The target is the YcgL domain-containing protein BFR57_06410 from Idiomarinaceae.

Target sequence: MLCDVFKSSKKSDTYLYLPLGSEFDELPEALVNHFGTPQKIMTINLDKRDQLARISVEELKQHLVEPGYYLQLPPQQESML

Starting antibody Fv, numbered sequentially along each chain: VH: QVQLVQSGAEVKKPGSSVKVSCKASGGTLNKGPVSWVRQAPGQGLEWMGWILLLSRAANYAQKFQGRVIITADESSNTAYMELNSLKSEDTAVYYCAKKDNSGYYSDSKHRGPILDIWGQGTMVTVSS VL: DIVLTQTPLSLPVSLGDQASISCRSSQSLVSFDGKNILHWYLQKPGQSPKLLIYKASNRFSGVPDRFSGSGSGTDFTLKISRVEAEDLGVYFCSQNLHGYRFTFGAGTKLELK

Folding the sequences together gives this model.
């Protein structure tokens, strides 16, 4: 499974994971508005990894199937979100 | 505009399998999910699942989990739905459907994930 | 799963009549952005479904203004102000509140008396 990673233009240390072929503009309107213009930073092949820094690949794949994205917020020790 | 062309009608025996194809012309299937929806004669519509062709991420309705396999060949711009262990109640027209992602982005964004492009349907008859 | 209940299942009309079709959801269809994620399709005999109304009240491109959708939360209505022959067929409501996971109503057959 190939996955794109985007950085938020409006929220620091905020990233969005989308499966390849998914459309950013089809996400919930409030998310799109608060995330701002997405800046693609990488594409990851999830079949070649078991773990990412903050989530397992198996758990990430579940999010990418339902609801169809994974929003990674700043670590809790940096902010209370 | 993208058009979805499906494979021809099939007659199957109980216990066999069927694989229906859905090929796009006039555009790509690589943007947004391709969904599969079936309709038994004189009955309503049932969503079966979707696939993203590039990532091959797929999602299935619980009713069909374990019997349906949705696959894709992005090089041929084609999606497939395979239904196994066929029963007489699987007699239906099978549709592929998707959102038209080729229009101006603001119109598409306001509509959300709708099904505004449908294949012509594939009749699958399961009988002894 | 979210269940959609359509009434009536059959609606006999004369041409020029007003028609009204109800769809009731087992759960609220209001998304977190305040939109109602309910859609209406028409399937004419021998054809694939065609989208008429999206997000409860928005007419899809090319749909005549005699079609209107209304309602919110769990109760939704499709109205046809003056039925024409081309409007005959089966009407389905559909929801996808949780993304691309769809459910459909059983359909309402609009037919001549």

All structures, and the effect of each change, are inferred from computational predictions rather than measured.

The first mutant, heavy G32A/light D33S, adds a methyl group in CDR-H1 and removes a negative charge from CDR-L1. The starting design has no reliable placement on the target, so neither residue has assignable contacts. Relative to that design, the pair is predicted to disfavor complex formation. The mutant is also poorly placed, leaving the cause unclear.

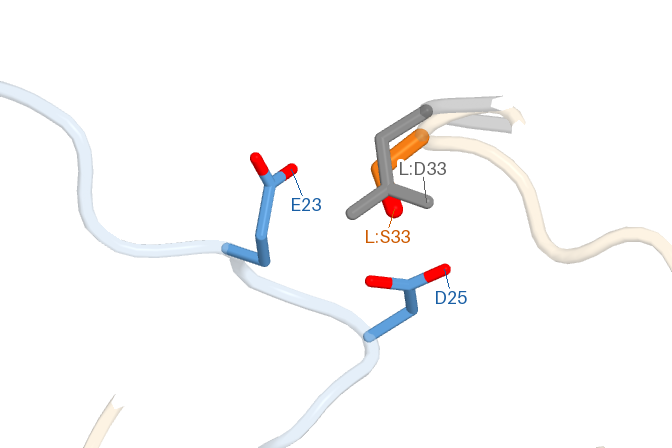
Light D33S with target E23 and D25, the old binder overlaid on the new pose (old side chain gray, new orange, target blue). Only one of the repeated predictions is pictured each time, with dashes for its possible hydrogen bonds; a bond that most other predictions lack is treated as absent in the text.

Heavy N101S/light S31T/light Y100P alters CDR-H3, CDR-L1 and CDR-L3 of the starting design, again at residues with no known partners. The computed verdict is that it destabilizes binding. No dependable complex emerges to show which change is responsible.

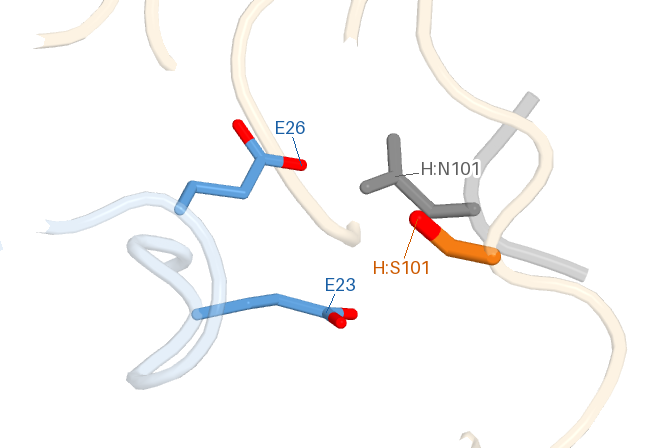
Heavy N101S with target E23 and E26.

Heavy L52E replaces a hydrophobic CDR-H2 residue, its contacts undefined, with an acid. The change compromises predicted affinity. The pose remains uncertain, although added negative charge may be a poor match for a target with many acidic residues.

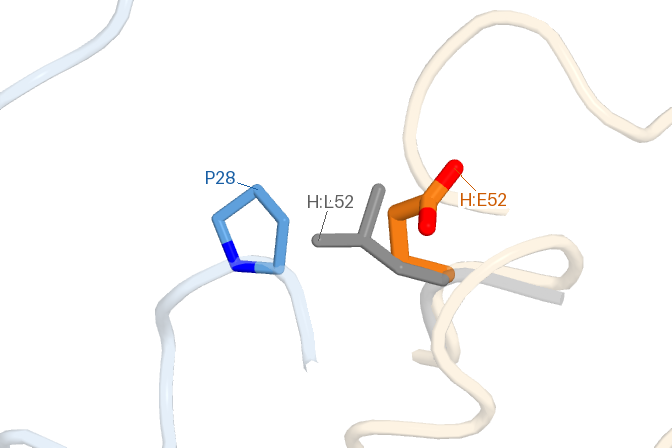
Heavy L52E with target P28, the old binder overlaid on the new pose.

Heavy G32H/A57V enlarges two small residues in CDR-H1 and CDR-H2, neither with established contacts. With these changes introduced, modelled affinity falls. The complex is too uncertain to supply a reason.

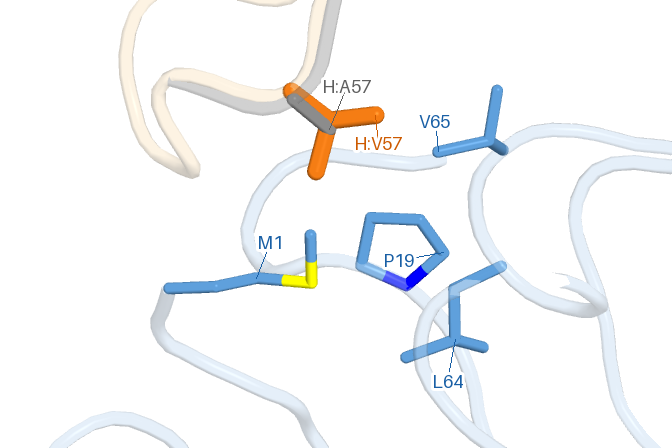
Heavy A57V with target M1, P19, L64 and V65.

Heavy S55F/light Y100H puts an aromatic ring in CDR-H2 and a smaller ring in CDR-L3, at positions whose partners are unresolved. Following these changes, the modelled complex shows impaired binding. There are no trustworthy contacts to interpret, and the starting design is kept.

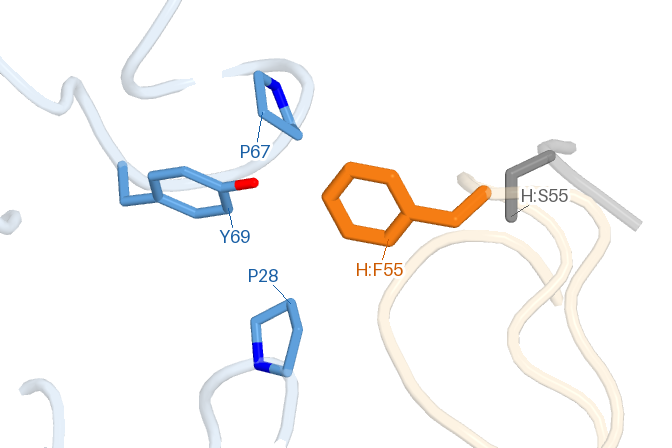
Heavy S55F with target P28, P67 and Y69, the old binder overlaid on the new pose.

Heavy K99R exchanges a CDR-H3 lysine, its contacts also undefined, for another basic residue. Predicted binding improves, and this mutant becomes the best design so far. The antibody now adopts a defined pose, in which heavy R99 packs against target D25 and E26, forms salt bridges with both and hydrogen-bonds to the D25 backbone. Since the charge is unchanged, the gain probably comes from the broad guanidinium group, which can engage more acceptors at once than the lysine amine.

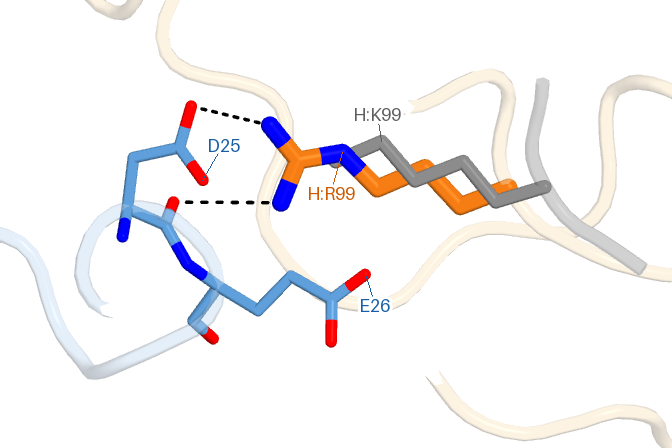
Heavy K99R with target D25 and E26.

Heavy P113N replaces a CDR-H3 proline that grazes target E26. Relative to the best design so far, it seems to leave predicted complex formation unaffected, and it is not retained. The asparagine is equally peripheral. Contacts gained by the light chain with target S22 and E66 may offset packing lost at target E23, D25 and E26.

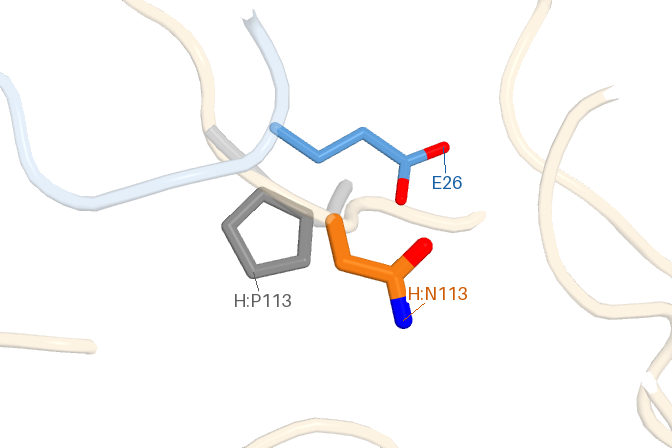
Heavy P113N with target E26.

Heavy W50Y changes the CDR-H2 tryptophan that rests against target V65. The predicted effect on binding is strongly destabilizing, and the defined pose is lost. The smaller, more polar tyrosine probably cannot cover the valine or support the surrounding loops as the indole does.

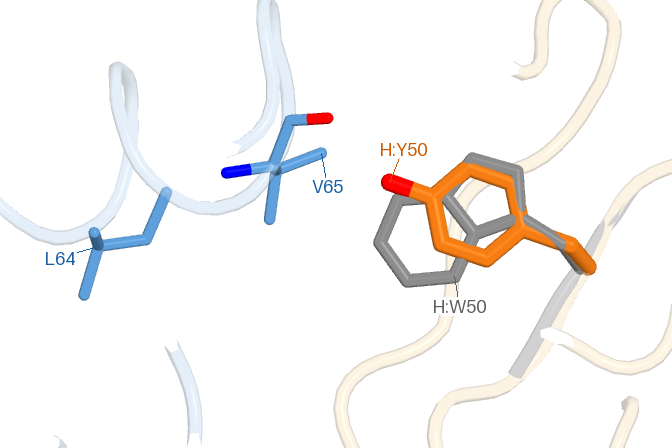
Heavy W50Y overlaid on the earlier pose, with target L64 and V65.

Heavy L54G/D107E/G112Q alters a CDR-H2 leucine lying against target L20 and G21, a CDR-H3 aspartate close to the like-charged target E29, and a CDR-H3 glycine skimming target E26. The combination compromises expected affinity, and the antibody is no longer reliably placed. Removing the leucine's nonpolar contact while keeping the acidic charge is a plausible cause, but no change is tested alone.

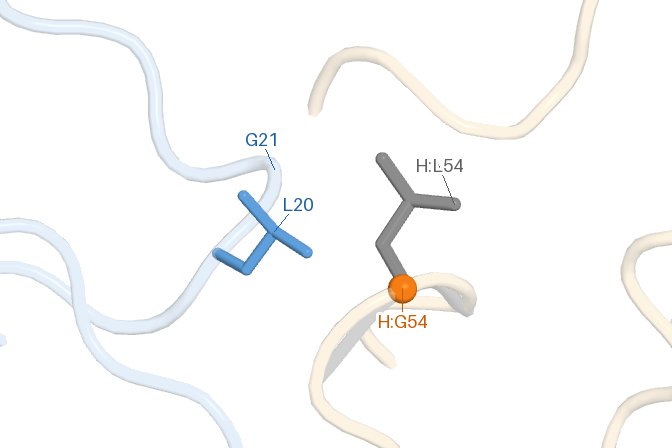
Heavy L54G with target L20 and G21.

Heavy R99W substitutes a large neutral ring for the arginine paired with target D25 and E26. With it introduced, predicted affinity falls sharply and no convincing pose remains. Tryptophan cannot form salt bridges. As lysine also fares worse than arginine, the site appears to need both positive charge and arginine's hydrogen-bonding geometry.

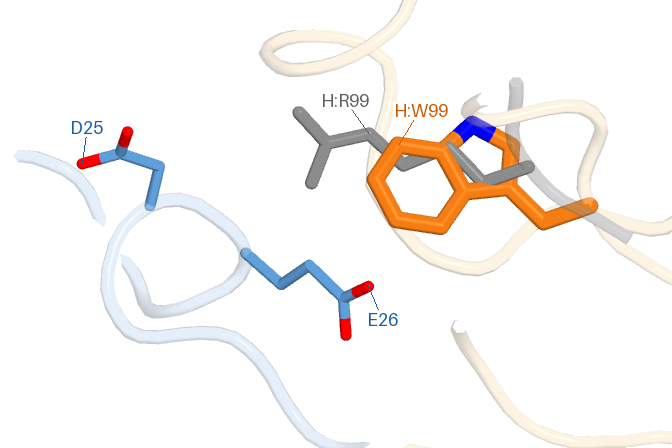
Heavy R99W with target D25 and E26.

Light G99R/F102Y changes two CDR-L3 residues that make no consistent target contact. Following these changes, the complex shows essentially unchanged predicted binding, and neither is kept. Light R99 hydrogen-bonds to the backbone of target E26 and P67 and lies against target L27, P67 and Y69, while light Y102 stays unengaged. Heavy R99 loses its backbone bond and packing with target D25, and heavy N101 its packing with target E23, so the new contacts may simply trade against old ones.

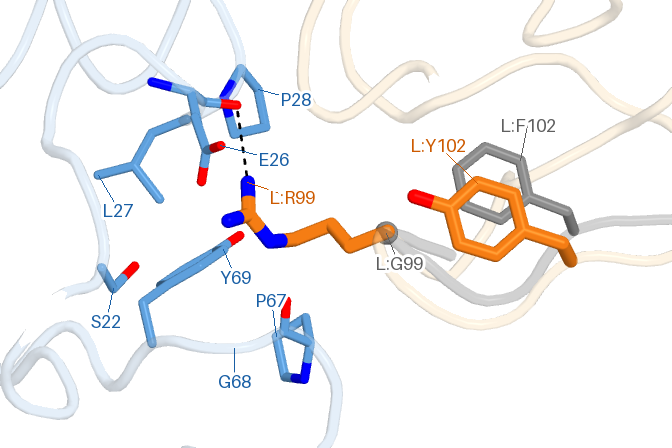
Light G99R/F102Y with target residues including E26, L27, P67 and Y69.

Heavy P33R/light G99R pairs the same light-chain change with an arginine in place of a CDR-H1 proline that brushes target E26. Here computed binding suffers greatly, and the pose becomes indeterminate. Because light G99R is tolerated in the preceding mutant, heavy P33R is the likelier cause, perhaps through crowding or a change in loop shape.

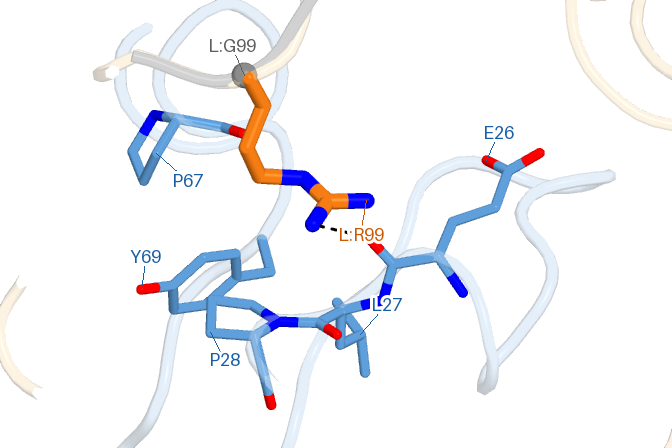
Light G99R with target E26, L27, P28, P67 and Y69.

Heavy N101Y/light I37Y/light G99R replaces a CDR-H3 asparagine that touches target E23 and hydrogen-bonds to target E26, along with two light-chain residues lacking steady contacts. Compared with the best design so far, it leaves modelled complex formation about the same and is set aside. Heavy Y101 keeps both interactions and adds packing with target E26. Light R99 bonds to target S22 and the G68 backbone, whereas light Y37 finds no partner. Heavy R99 again gives up contacts with target D25, possibly cancelling the gains.

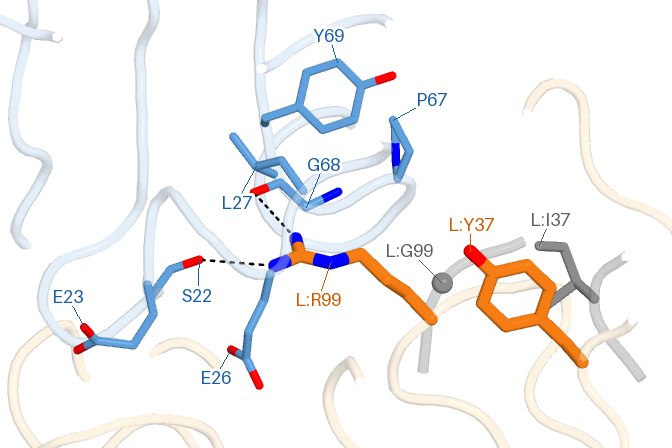
Light I37Y/G99R with target residues including S22, E26, P67 and G68.

Heavy L52F/N101H/H110R changes that asparagine again, together with the leucine against target P19 and S22 and a CDR-H3 histidine that touches target E29 and bonds to the target L27 backbone. The combination greatly boosts predicted affinity and becomes the best design so far, with heavy K99R retained. Heavy F52 extends its packing to target G21, and heavy H101 hydrogen-bonds to both target D25 and E26. Heavy R110 keeps only the packing with target E29. Nearby, heavy S55 gains a backbone-to-backbone hydrogen bond with target L2. A broader ring in CDR-H2 and a polar ring among the acids may both help, but their contributions cannot be separated.

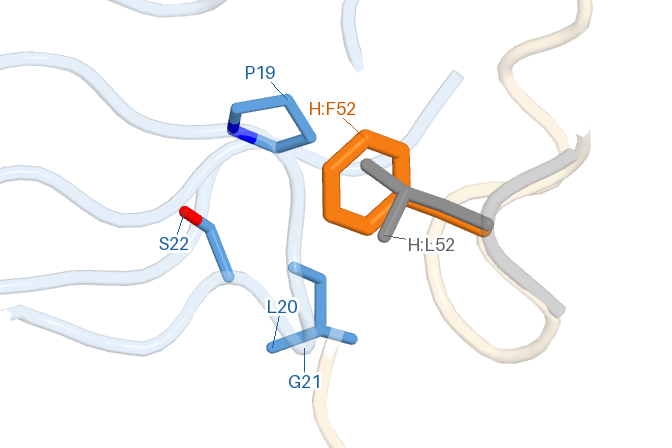
Heavy L52F with target P19, L20, G21 and S22.

Heavy S55A/light R101Y alters the serine that pairs with the backbone of target L2 and L20, and a CDR-L3 arginine salt-bridged to target E66. The computed verdict is strong destabilization, with no reliable pose. Alanine could still make the backbone bonds, so the cause may be the missing hydroxyl, the lost salt bridge or the bulk of the new ring.

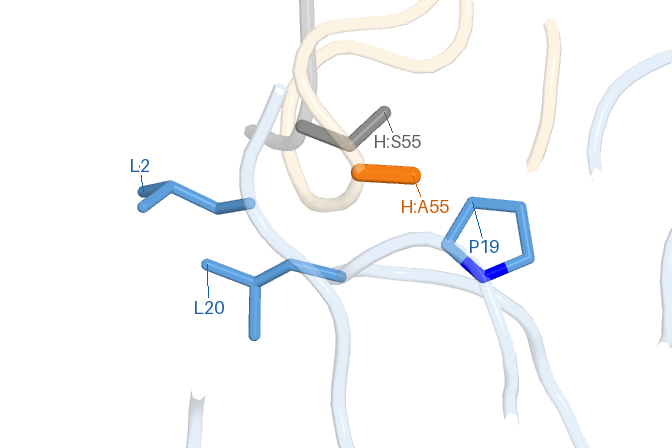
Heavy S55A overlaid on the earlier pose, with target L2, P19 and L20.

Heavy G32T/S55P/G112R changes the same serine and two glycines, the first backbone-bonded to target G21 and the second grazing target D25 and E26. These changes severely compromise expected affinity, and the pose is lost. Proline lacks an amide hydrogen and threonine restricts backbone angles open to glycine, so disrupted backbone pairing is a likely reason. Crowding by the arginine is also possible.

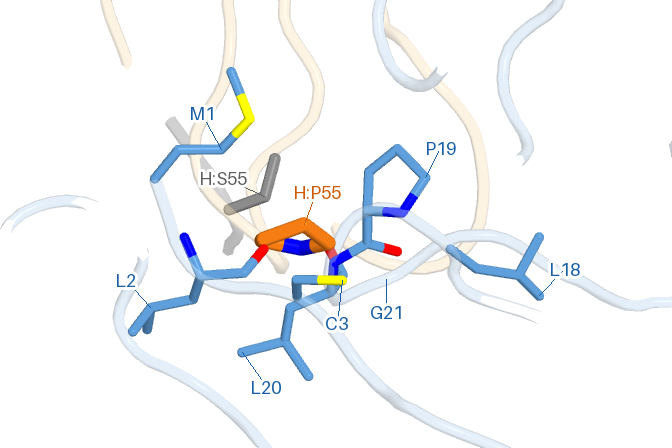
Heavy S55P overlaid on the earlier pose, with target M1 to C3 and L18 to G21.

Heavy A57W/P113A enlarges a CDR-H2 alanine that touches target M1 and trims the proline now resting on target E26. With the pair introduced, predicted affinity rises, making this the best design so far. Heavy W57 spreads across target M1, P19, K61, L64 and V65, while heavy A113 only skims target E26. Heavy R99 regains packing with target E26, although heavy H101 loses its bond to target D25 and light R101 its salt bridge to target E66. Covering a largely hydrophobic patch probably explains the gain, but the tryptophan is not tested alone. The earlier valine at this position is smaller and came with heavy G32H in a design with no settled pose.

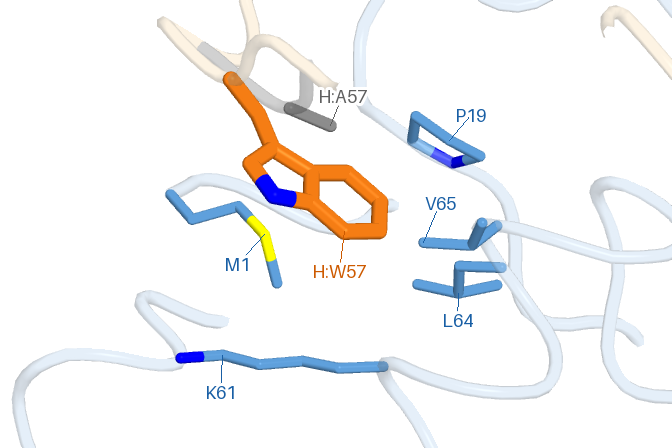
Heavy A57W with target M1, P19, K61, L64 and V65.

Heavy K109L/light H98N/light G99S replaces a CDR-H3 lysine that lies along target E29 and V32 and hydrogen-bonds to target N33, a histidine against target E66, and a glycine brushing target P67. Following these changes, modelled binding is essentially unchanged, and they are not adopted. Heavy L109 trades the hydrogen bond for packing with target D25. Light S99 takes over the packing with target E66 as light N98 recedes, and heavy H101 recovers its bond to target D25. The exchanges appear to balance.

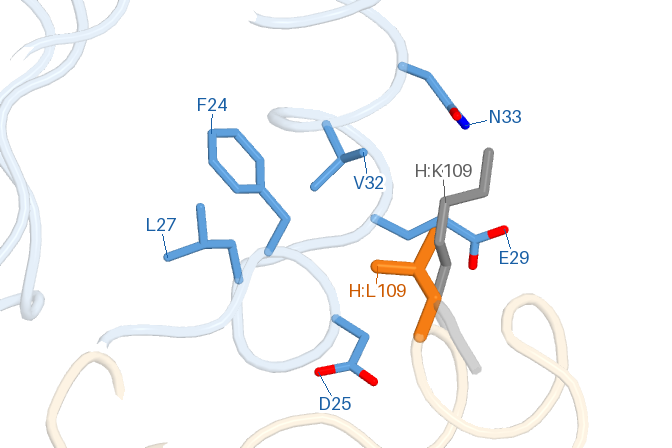
Heavy K109L with target residues including D25, E29, V32 and N33.

The best design overall is heavy L52F/A57W/K99R/N101H/H110R/P113A with the original light chain. It is predicted to bind far better than the starting design, through a confidently modelled interface.

Final sequence: VH: QVQLVQSGAEVKKPGSSVKVSCKASGGTLNKGPVSWVRQAPGQGLEWMGWIFLLSRWANYAQKFQGRVIITADESSNTAYMELNSLKSEDTAVYYCAKRDHSGYYSDSKRRGAILDIWGQGTMVTVSS VL: DIVLTQTPLSLPVSLGDQASISCRSSQSLVSFDGKNILHWYLQKPGQSPKLLIYKASNRFSGVPDRFSGSGSGTDFTLKISRVEAEDLGVYFCSQNLHGYRFTFGAGTKLELK

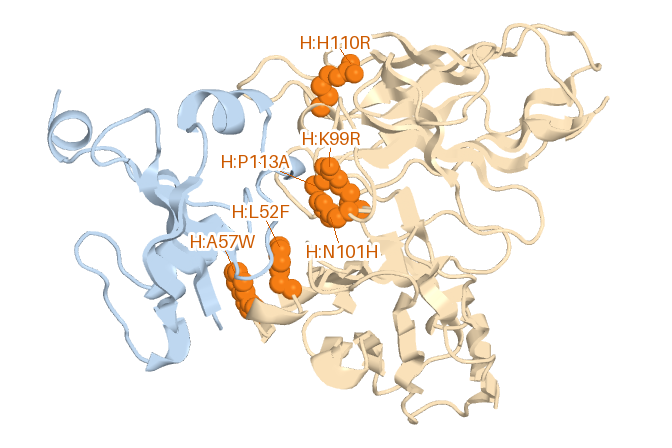
The final complex, with the target pale blue, the antibody pale orange and side chains that differ from the start as orange spheres.

The predictions favor a binder that meets the target's acidic E23, D25 and E26 with well-placed hydrogen-bond donors. Arginine at heavy 99 has the clearest support, outperforming both lysine and tryptophan, and histidine at heavy 101 fits beside it. The largely hydrophobic surface around target M1, P19, L64 and V65 favors large aromatic residues in CDR-H2: tryptophan at heavy 50 and, on the evidence of combined changes, phenylalanine at heavy 52 and tryptophan at heavy 57. Small residues at heavy 32 and 55, glycine and serine, allow backbone pairing with target G21, L2 and L20, with heavy L54 packed alongside. Light F32, D33 and Y100 complete the interface along target E26 to A30, while heavy 109 and 113 and light 98 and 99 tolerate some variation.

The predictions argue against replacing heavy R99 or shrinking heavy W50. Less certainly, because the changes come in groups, they disfavor altering heavy G32, L54 or S55 and adding bulk at heavy 33 or 112. Extra contacts from CDR-L3 bring no predicted benefit where they coincide with a looser hold of heavy R99 on target D25.